# A nanobody meets a SnoaL-like domain, one side chain at a time

An arginine reaches out from a helix of our target, a SnoaL-like domain-containing protein from Xylariaceae. Its charged tip can form hydrogen bonds, while its long stem offers a surface to lean on. The site around it combines helices and loops, and the binder facing it is a nanobody of 112 residues.

Target sequence: MPAPTRTELLEAAKGFCDSFAQKRSLDEILSHFSPGGEAGKEKKNDIIVLEHGLPRLAPFLGREFRGLEGAREYFETVGRYLSYEDMRFVEYVADADGEGEGEGGKVVARGKARFTWTETSQSWDETFVYVLQFDECVKLTRYEVWADSGAAYLAARGELAGAKA

Starting nanobody: EVQLVESGGGLVQAGGSLRLSCVASGITVSTALLAWYRQPPGNERDWVATISGDFITYADSVKGRFTVSRDNAKNTLYLQMNSLEPEDTATYYCWDFRNGIWGQGTLVTVSS

In silico complex, binder last:
């Protein structure tokens, strides 16, 4: 099977990012992830989702969510605590030089949104980064997030409004 | 002031069970964002489980073996640990995300 082109990687990344930005159903968002075992080989725990940050700052930070069930858990966990508005992706950088068996390439996406910690109703605008890794079928196998963990930490404590004012 | 006090640790044989308690004061367990962590000897603290309302998540290493629950009348969070393995040996802590407070911990030792 030929490796995905740069254009195919970018289209897949935009599809995933737009599904999240447009608040599509969780099943639709998860449809962008690798189902595993598909190409006649069973790959155990192919999917990794990770939002970087110290785990003690928020429940979704600093731990790996594995497999499709783990990916579902990640989105459910984030949705428990956060809401967002005006999400848009402003830059994509693709690397189609996949390495190793089953790798299709990587896309870095830079996004912007207004996040709210729902329990405290405290909000902030942020720029965040996704690093998306794809298999040969252009399905996600790794989804990493870098975001403003400091703002989330303050918002969860009810302290963000004072910091912004 | 917020306090978290863990108890229920002890020595147990592999395959056995223990239930840990975390009694809270200064917060209401039913609405708090709480977690269990553990620190194996000579290692850093590892996340075990988190609870907020009815939403509970577990580390992969403990899924199916550990269960978080609470008793709101006693303002207490529990960790039921089944099918214990020597690798579960650690000091177990409660964590309150909102106030940034640890309990003092309770030691669990699992012998082979």
């Amino acid at each position: 099977m030929p490796a995905p082109t740069r254009t195919e990687l970018l289209e897949a990344a935009k599809g995933f990012c737009d599904s999240f930005a447009q608040k599509r159903s969780l099943d639709e968002i998860l449809s962008h992830f690798s189902p595993g075992g598909e190409a006649g080989k069973e790959k155990k725990n192919d999917i990794i989702v990770l939002e970087h940050g110290l785990p003690r700052l928020a429940p979704f930070l600093g731990r790996e969510f594995r497999g499709l069930e783990g990916a579902r858990e990640y989105f459910e966990t984030v949705g428990r605590y956060l809401s967002y508005e005006d999400m848009r992706f402003v830059e994509y950088v693709a690397d189609a030089d996949g390495e190793g068996e089953g790798e299709g390439g990587k896309v870095v996406a830079r996004g912007k949104a207004r996040f709210t910690w729902t329990e405290t109703s405290q909000s902030w605008d942020e720029t965040f980064v996704y690093v998306l890794q794809f298999d040969e079928c252009v399905k996600l196998t790794r989804y990493e997030v870098w975001a403003d963990s400091g703002a989330a930490y303050l918002a969860a404590r009810g302290e963000l409004a004072g910091a912004k004012a | 002031e917020v306090q978290l006090v863990e108890s229920g640790g002890g020595l147990v044989q592999a395959g056995g069970s223990l239930r840990l308690s975390c009694v809270a004061s200064g917060i209401t367990v039913s609405t708090a964002l709480l977690a269990w962590y553990r620190q194996p000897p000579g290692n850093e603290r590892d996340w075990v489980a988190t609870i907020s309302g009815d939403f509970i998540t577990y580390a992969d290493s403990v899924k199916g073996r550990f269960t978080v629950s609470r008793d709101n009348a006693k303002n207490t969070l529990y960790l039921q640990m089944n099918s214990l393995e020597p690798e579960d040996t650690a000091t177990y802590y409660c964590w309150d995300f909102r106030n940034g407070i640890w309990g003092q911990g309770t030691l669990v030792t699992v012998s082979s």

All structures and outcomes here are computed predictions, with no experiment behind them. Residues are numbered sequentially along each chain, not by an antibody scheme.

That arginine is the target's R80, and at the start it meets S52 and F55 in the binder's CDR2 loop. The binder's L33, in CDR1, rests against target P59 and Y81. In CDR3, W95 and F97 cover the target stretch from R56 to P59, while R98 pairs with target E119. In each round, a script makes one or more replacements in the running best.

## CDR2 and the helix bearing R80

Round 1 brings S52D/F97Y. Carrying both, the binder is predicted to bind better than the starting design. D52 keeps the serine's backbone hydrogen bond to target R80, and now forms a salt bridge with that arginine and a hydrogen bond to target Y81. Y97 covers the same target residues as the phenylalanine, while binder T50, F55 and T57 lose contact with target P59, E76 and E73, respectively.

An acid beside an arginine is an appealing explanation, but this round cannot divide the credit. Both replacements go forward in the new running best.

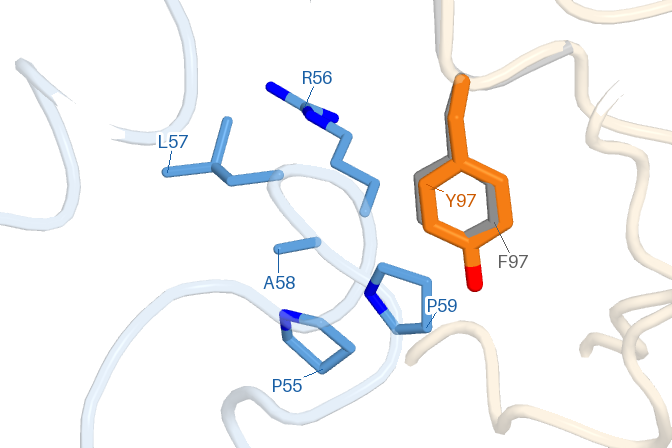
F97Y beside target residues P55 to P59, with the old side chain in gray, the new one in orange and the target's residues in blue. The close-ups each come from a single predicted structure, whose polar contacts are dashed; the text goes by what most predictions agree on, which may be fewer bonds.

In round 2, F55D likely makes the binder much looser than the running best. The phenylalanine lies against target T77 and R80, and the aspartate trades that packing for a salt bridge to R80. With binder D52 already pairing with this arginine, another acid probably adds too little to pay for the missing ring. F55 stays.

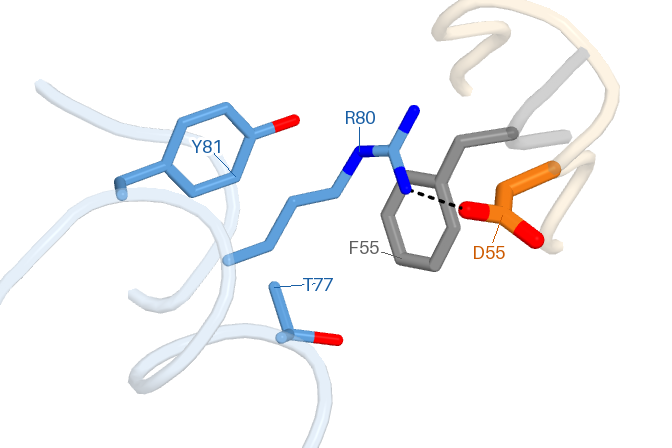
F55D with target T77, R80 and Y81.

## CDR3 and the stretch from R56 to P59

Round 3 adds W95K/Y97V, which should make binding far weaker. In the running best, W95 lies along target R56 and hydrogen-bonds to its backbone, while Y97 spreads over target R56 through P59. The variant cannot be placed reliably on the target, so there are no new contacts to read. Giving up both broad rings plausibly strips away too much packing surface, though neither replacement can be blamed alone. Both are dropped.

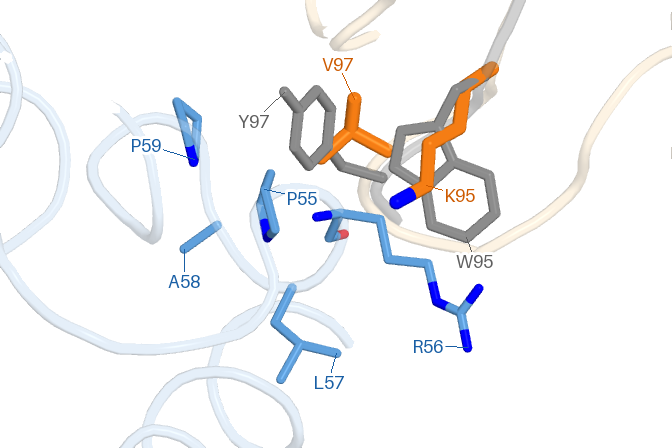
W95K/Y97V laid onto the earlier design's pose, beside target residues P55 to P59.

Carrying Y97F/R98D in round 4, the binder is predicted to bind far worse than the running best. Beforehand, Y97 covers target R56 through P59, and R98 makes a salt bridge to target E119 and a backbone hydrogen bond to target R157. Afterward, the binding geometry is uncertain. Phenylalanine merely restores the starting residue, whereas aspartate could be repelled by E119, but the two are not tested separately. Neither is kept.

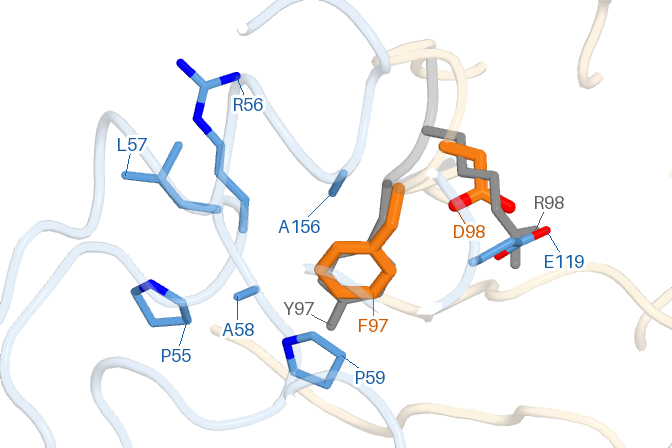
Y97F/R98D with target residues P55 to P59, E119 and A156.

## The CDR2 edge near E73

In round 5, T57K likely leaves the binder neither tighter nor looser than the running best. The threonine only grazes target R63 and E73. Lysine is long enough to rest against E73, but no salt bridge appears. Any benefit from that contact may be offset by bringing a positive charge near R63. The running best keeps T57.

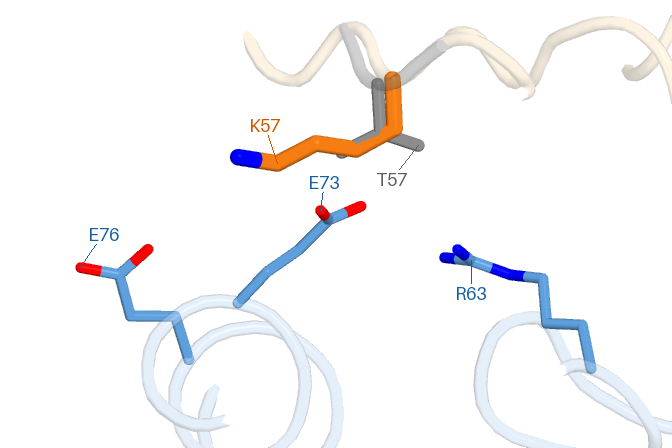
T57K with target R63, E73 and E76.

## Around Y81 and P59

Adding L33F in round 6 should weaken binding considerably. The leucine touches target P59 and Y81, and phenylalanine keeps both while also reaching target W117. The contacts alone do not explain the loss. One possibility is that the larger, stiffer ring fits awkwardly and disturbs its neighbors. L33 remains.

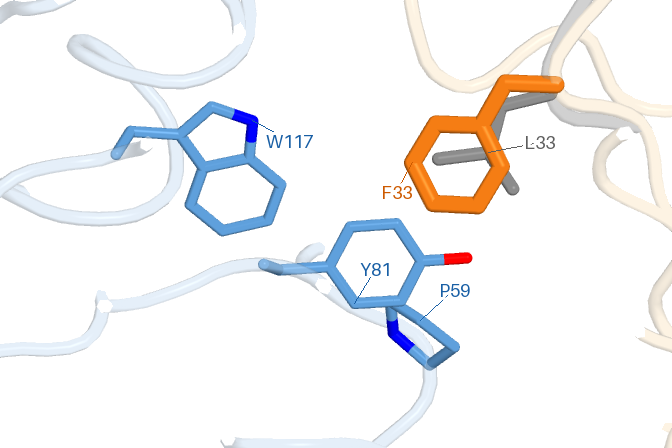
L33F among target P59, Y81 and W117.

With D52Q in round 7, the binder is expected to bind worse than the running best. Glutamine preserves the backbone hydrogen bond to target R80 and finds a hydrogen bond to target E119. However, it gives up the salt bridge with R80, the hydrogen bond to target Y81 and the packing against both. New contacts elsewhere, from binder T57 to target E73 and from binder R98 to target R157, apparently fail to compensate. D52 is retained.

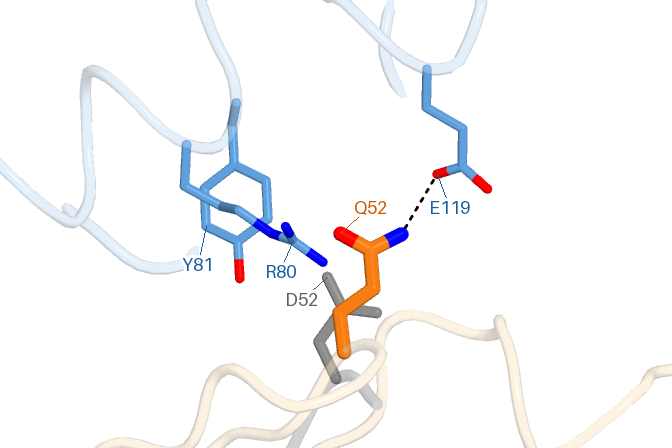
D52Q with target R80, Y81 and E119.

Round 8's replacement, L33R, likely makes a far looser binder than the running best. Where leucine sits against target P59 and Y81, the arginine variant yields no trustworthy arrangement. Proline and tyrosine rings offer largely nonpolar surfaces, so burying a long, charged side chain there is probably costly. The replacement is discarded.

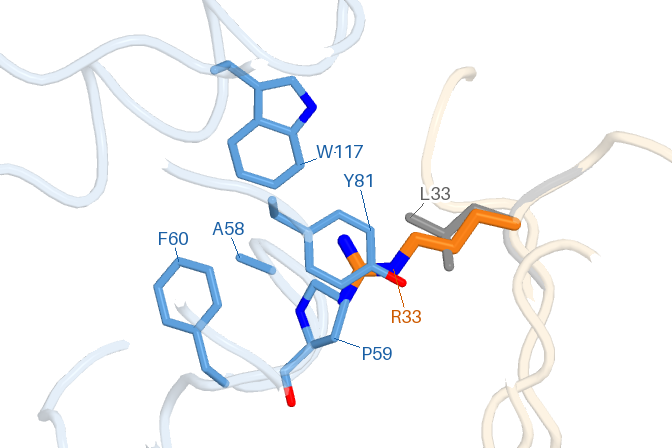
L33R laid onto the earlier design's pose, among target A58, P59, F60, Y81 and W117.

Round 9 adds F55Y/W95R, which should make binding much weaker. The original rings serve separate patches, with F55 on target T77 and R80 and W95 on target R56. Once both change, the prediction no longer settles on a dependable complex. An arginine facing R56 could be repelled, and the tyrosine hydroxyl might be hard to accommodate, but their effects cannot be separated. The running best is unchanged.

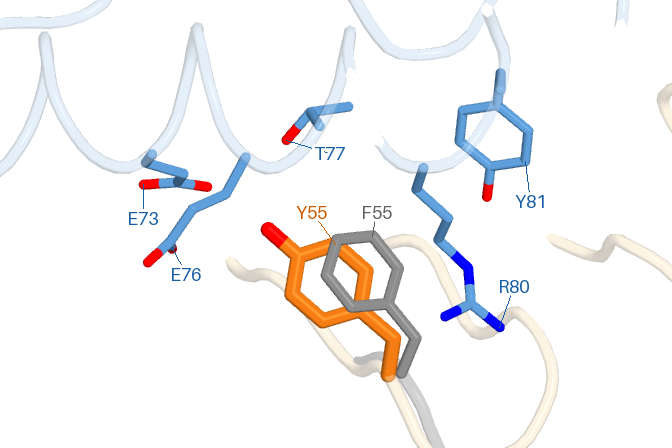
F55Y laid onto the earlier design's pose, beside target E73, E76, T77, R80 and Y81.

Carrying D52Y in round 10, the binder is predicted to bind much worse than the running best. The compact aspartate engages target R80 and Y81, while the tyrosine variant's position is too uncertain to assign contacts. Tyrosine removes the negative charge and adds considerable bulk, and either could spoil the fit beside R80. The aspartate stays.

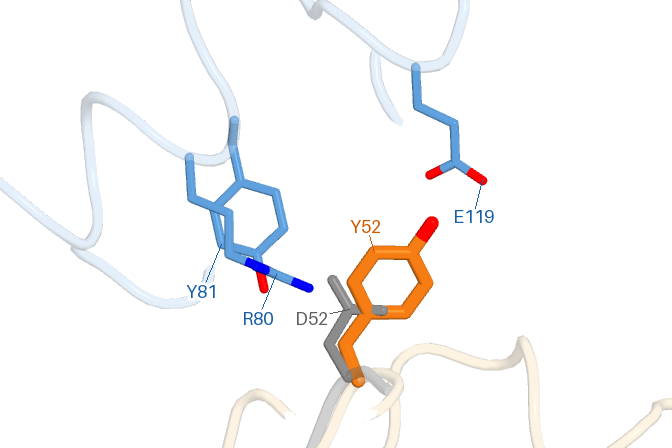
D52Y laid onto the earlier design's pose, with target R80, Y81 and E119.

## The polar surface facing CDR2

In round 11, T57Q likely makes the binder far tighter than the running best. Where threonine hardly reaches target R63 and E73, glutamine forms hydrogen bonds with both, and with target T77 as well. This variant becomes the running best.

Glutamine's neutral amide can both donate and accept hydrogen bonds, which suits a patch that mixes a base, an acid and a hydroxyl. Lysine also has reach, yet brings no predicted gain here, so the benefit seems to depend on the group at the end of the side chain.

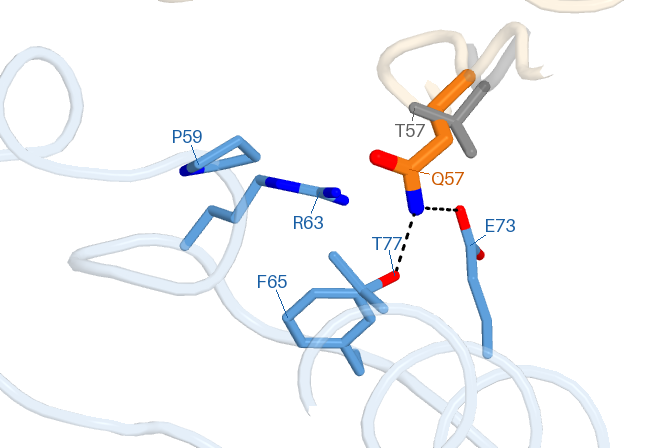
T57Q with target P59, R63, F65, E73 and T77.

Round 12 adds D52Q to the binder that now carries Q57, and this should make binding far weaker. As before, Q52 holds the backbone hydrogen bond to target R80 and gains a hydrogen bond to target E119, but loses the R80 salt bridge and the contacts with target Y81. This time binder R98 also loses its salt bridge to E119, while binder T50 gains contact with target P59.

The same replacement has now lost ground in two backgrounds, which suggests that a short acid suits this spot. D52 is kept.

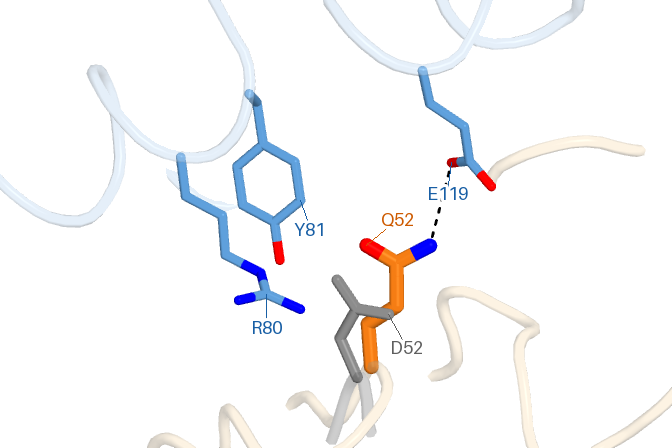
D52Q beside target R80, Y81 and E119.

## CDR3 beside E119

Carrying R98L in round 13, the binder is predicted to bind about as well as the running best. The salt bridge to target E119 disappears, and leucine settles against target A156 instead. Binder D52 also stops packing against target Y81. Either the salt bridge contributes little, or the new nonpolar contact roughly makes up for it. With no clear gain, R98 stays.

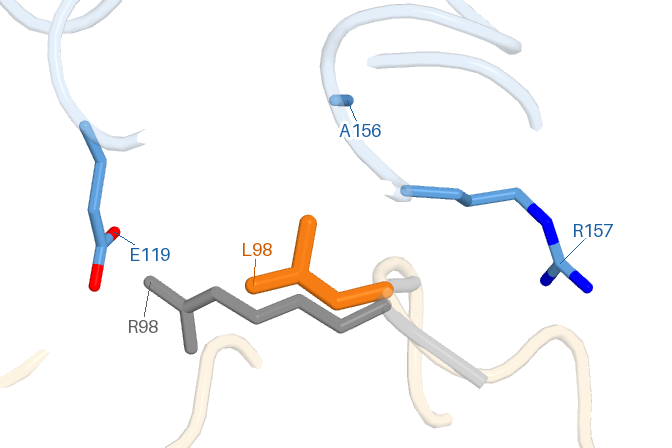
R98L with target E119, A156 and R157.

In round 14, R98W likely produces a much looser binder than the running best. Tryptophan exchanges the salt bridge for packing against target W117, E119 and A156, contacts that give no obvious reason for the decline. Lost charge is unlikely to be the whole story, since leucine is tolerated. The bulky, rigid ring may instead strain the way CDR3 sits, and the replacement is set aside.

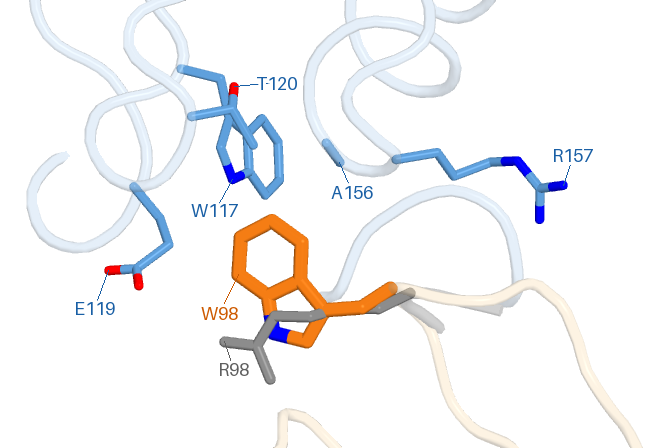
R98W with target W117, E119, T120, A156 and R157.

Adding R98K in round 15 should make no real difference to binding. Lysine forms a salt bridge with target E119 just as arginine does. Both are long, flexible and positively charged, so they appear interchangeable here. The running best keeps its arginine.

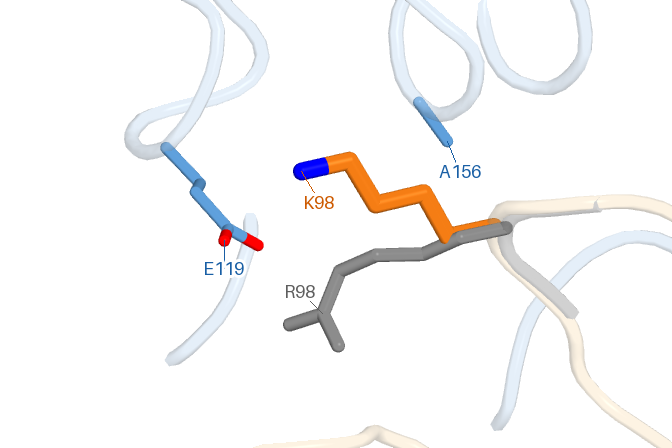
R98K with target E119 and A156.

## CDR1 against P59 and Y81

With L33S in round 16, the binder is expected to bind far worse than the running best. Leucine spans target P59 and Y81, whereas the serine variant finds no convincing placement. A small polar side chain probably leaves that nonpolar space unfilled, and L33 is retained. Taken with the phenylalanine and arginine results, this suggests that the position is sensitive to both size and polarity.

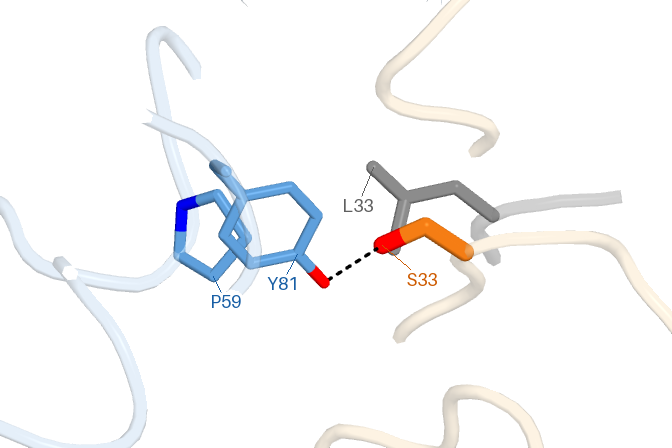
L33S with target P59 and Y81.

## The whole interface

The best design overall is the one from round 11, carrying S52D/T57Q/F97Y. It is predicted to bind far better than the starting nanobody, and its interface is modelled with confidence.

Final nanobody: EVQLVESGGGLVQAGGSLRLSCVASGITVSTALLAWYRQPPGNERDWVATIDGDFIQYADSVKGRFTVSRDNAKNTLYLQMNSLEPEDTATYYCWDYRNGIWGQGTLVTVSS

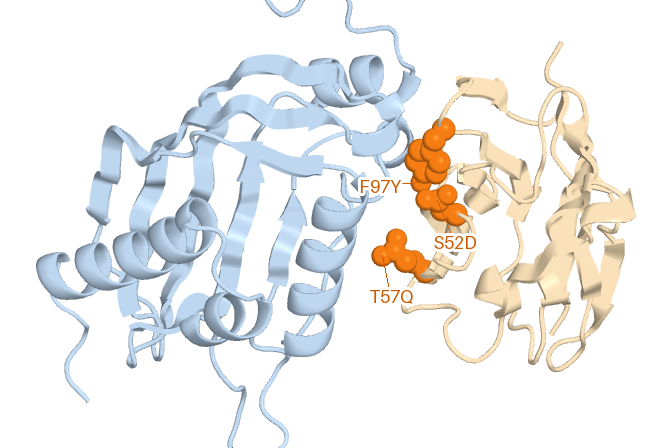
The whole final complex, with the target in pale blue, the binder in pale orange and the side chains that differ from the start as orange spheres.

In the binder's CDR2, the predictions favor a short acid at position 52 to engage target R80 and Y81, and a glutamine at 57 to hydrogen-bond with target R63, E73 and T77. Between them, position 55 does much better with phenylalanine against target T77 and R80 than with another acid. In CDR1, they favor a medium-sized nonpolar side chain at 33, where leucine fits against target P59 and Y81.

In CDR3, the favored design keeps aromatic rings at 95 and 97 over the target's R56 to P59 stretch, although these positions change only in paired replacements. Position 98 is more forgiving, accepting arginine, lysine or leucine. Untested binder residues complete the modelled interface: Y37 hydrogen-bonds to the backbone of target P55 and R56, W47 rests on target R63, and N99 makes a backbone hydrogen bond to target R157.

The predictions argue against glutamine or tyrosine at binder position 52, a larger, charged or small polar residue at 33, and tryptophan or possibly an acid at 98. Touching more of the target is not enough, as L33F and R98W show. What the predictions favor is preserved nonpolar packing, surrounded by polar groups whose reach and chemistry match their partners.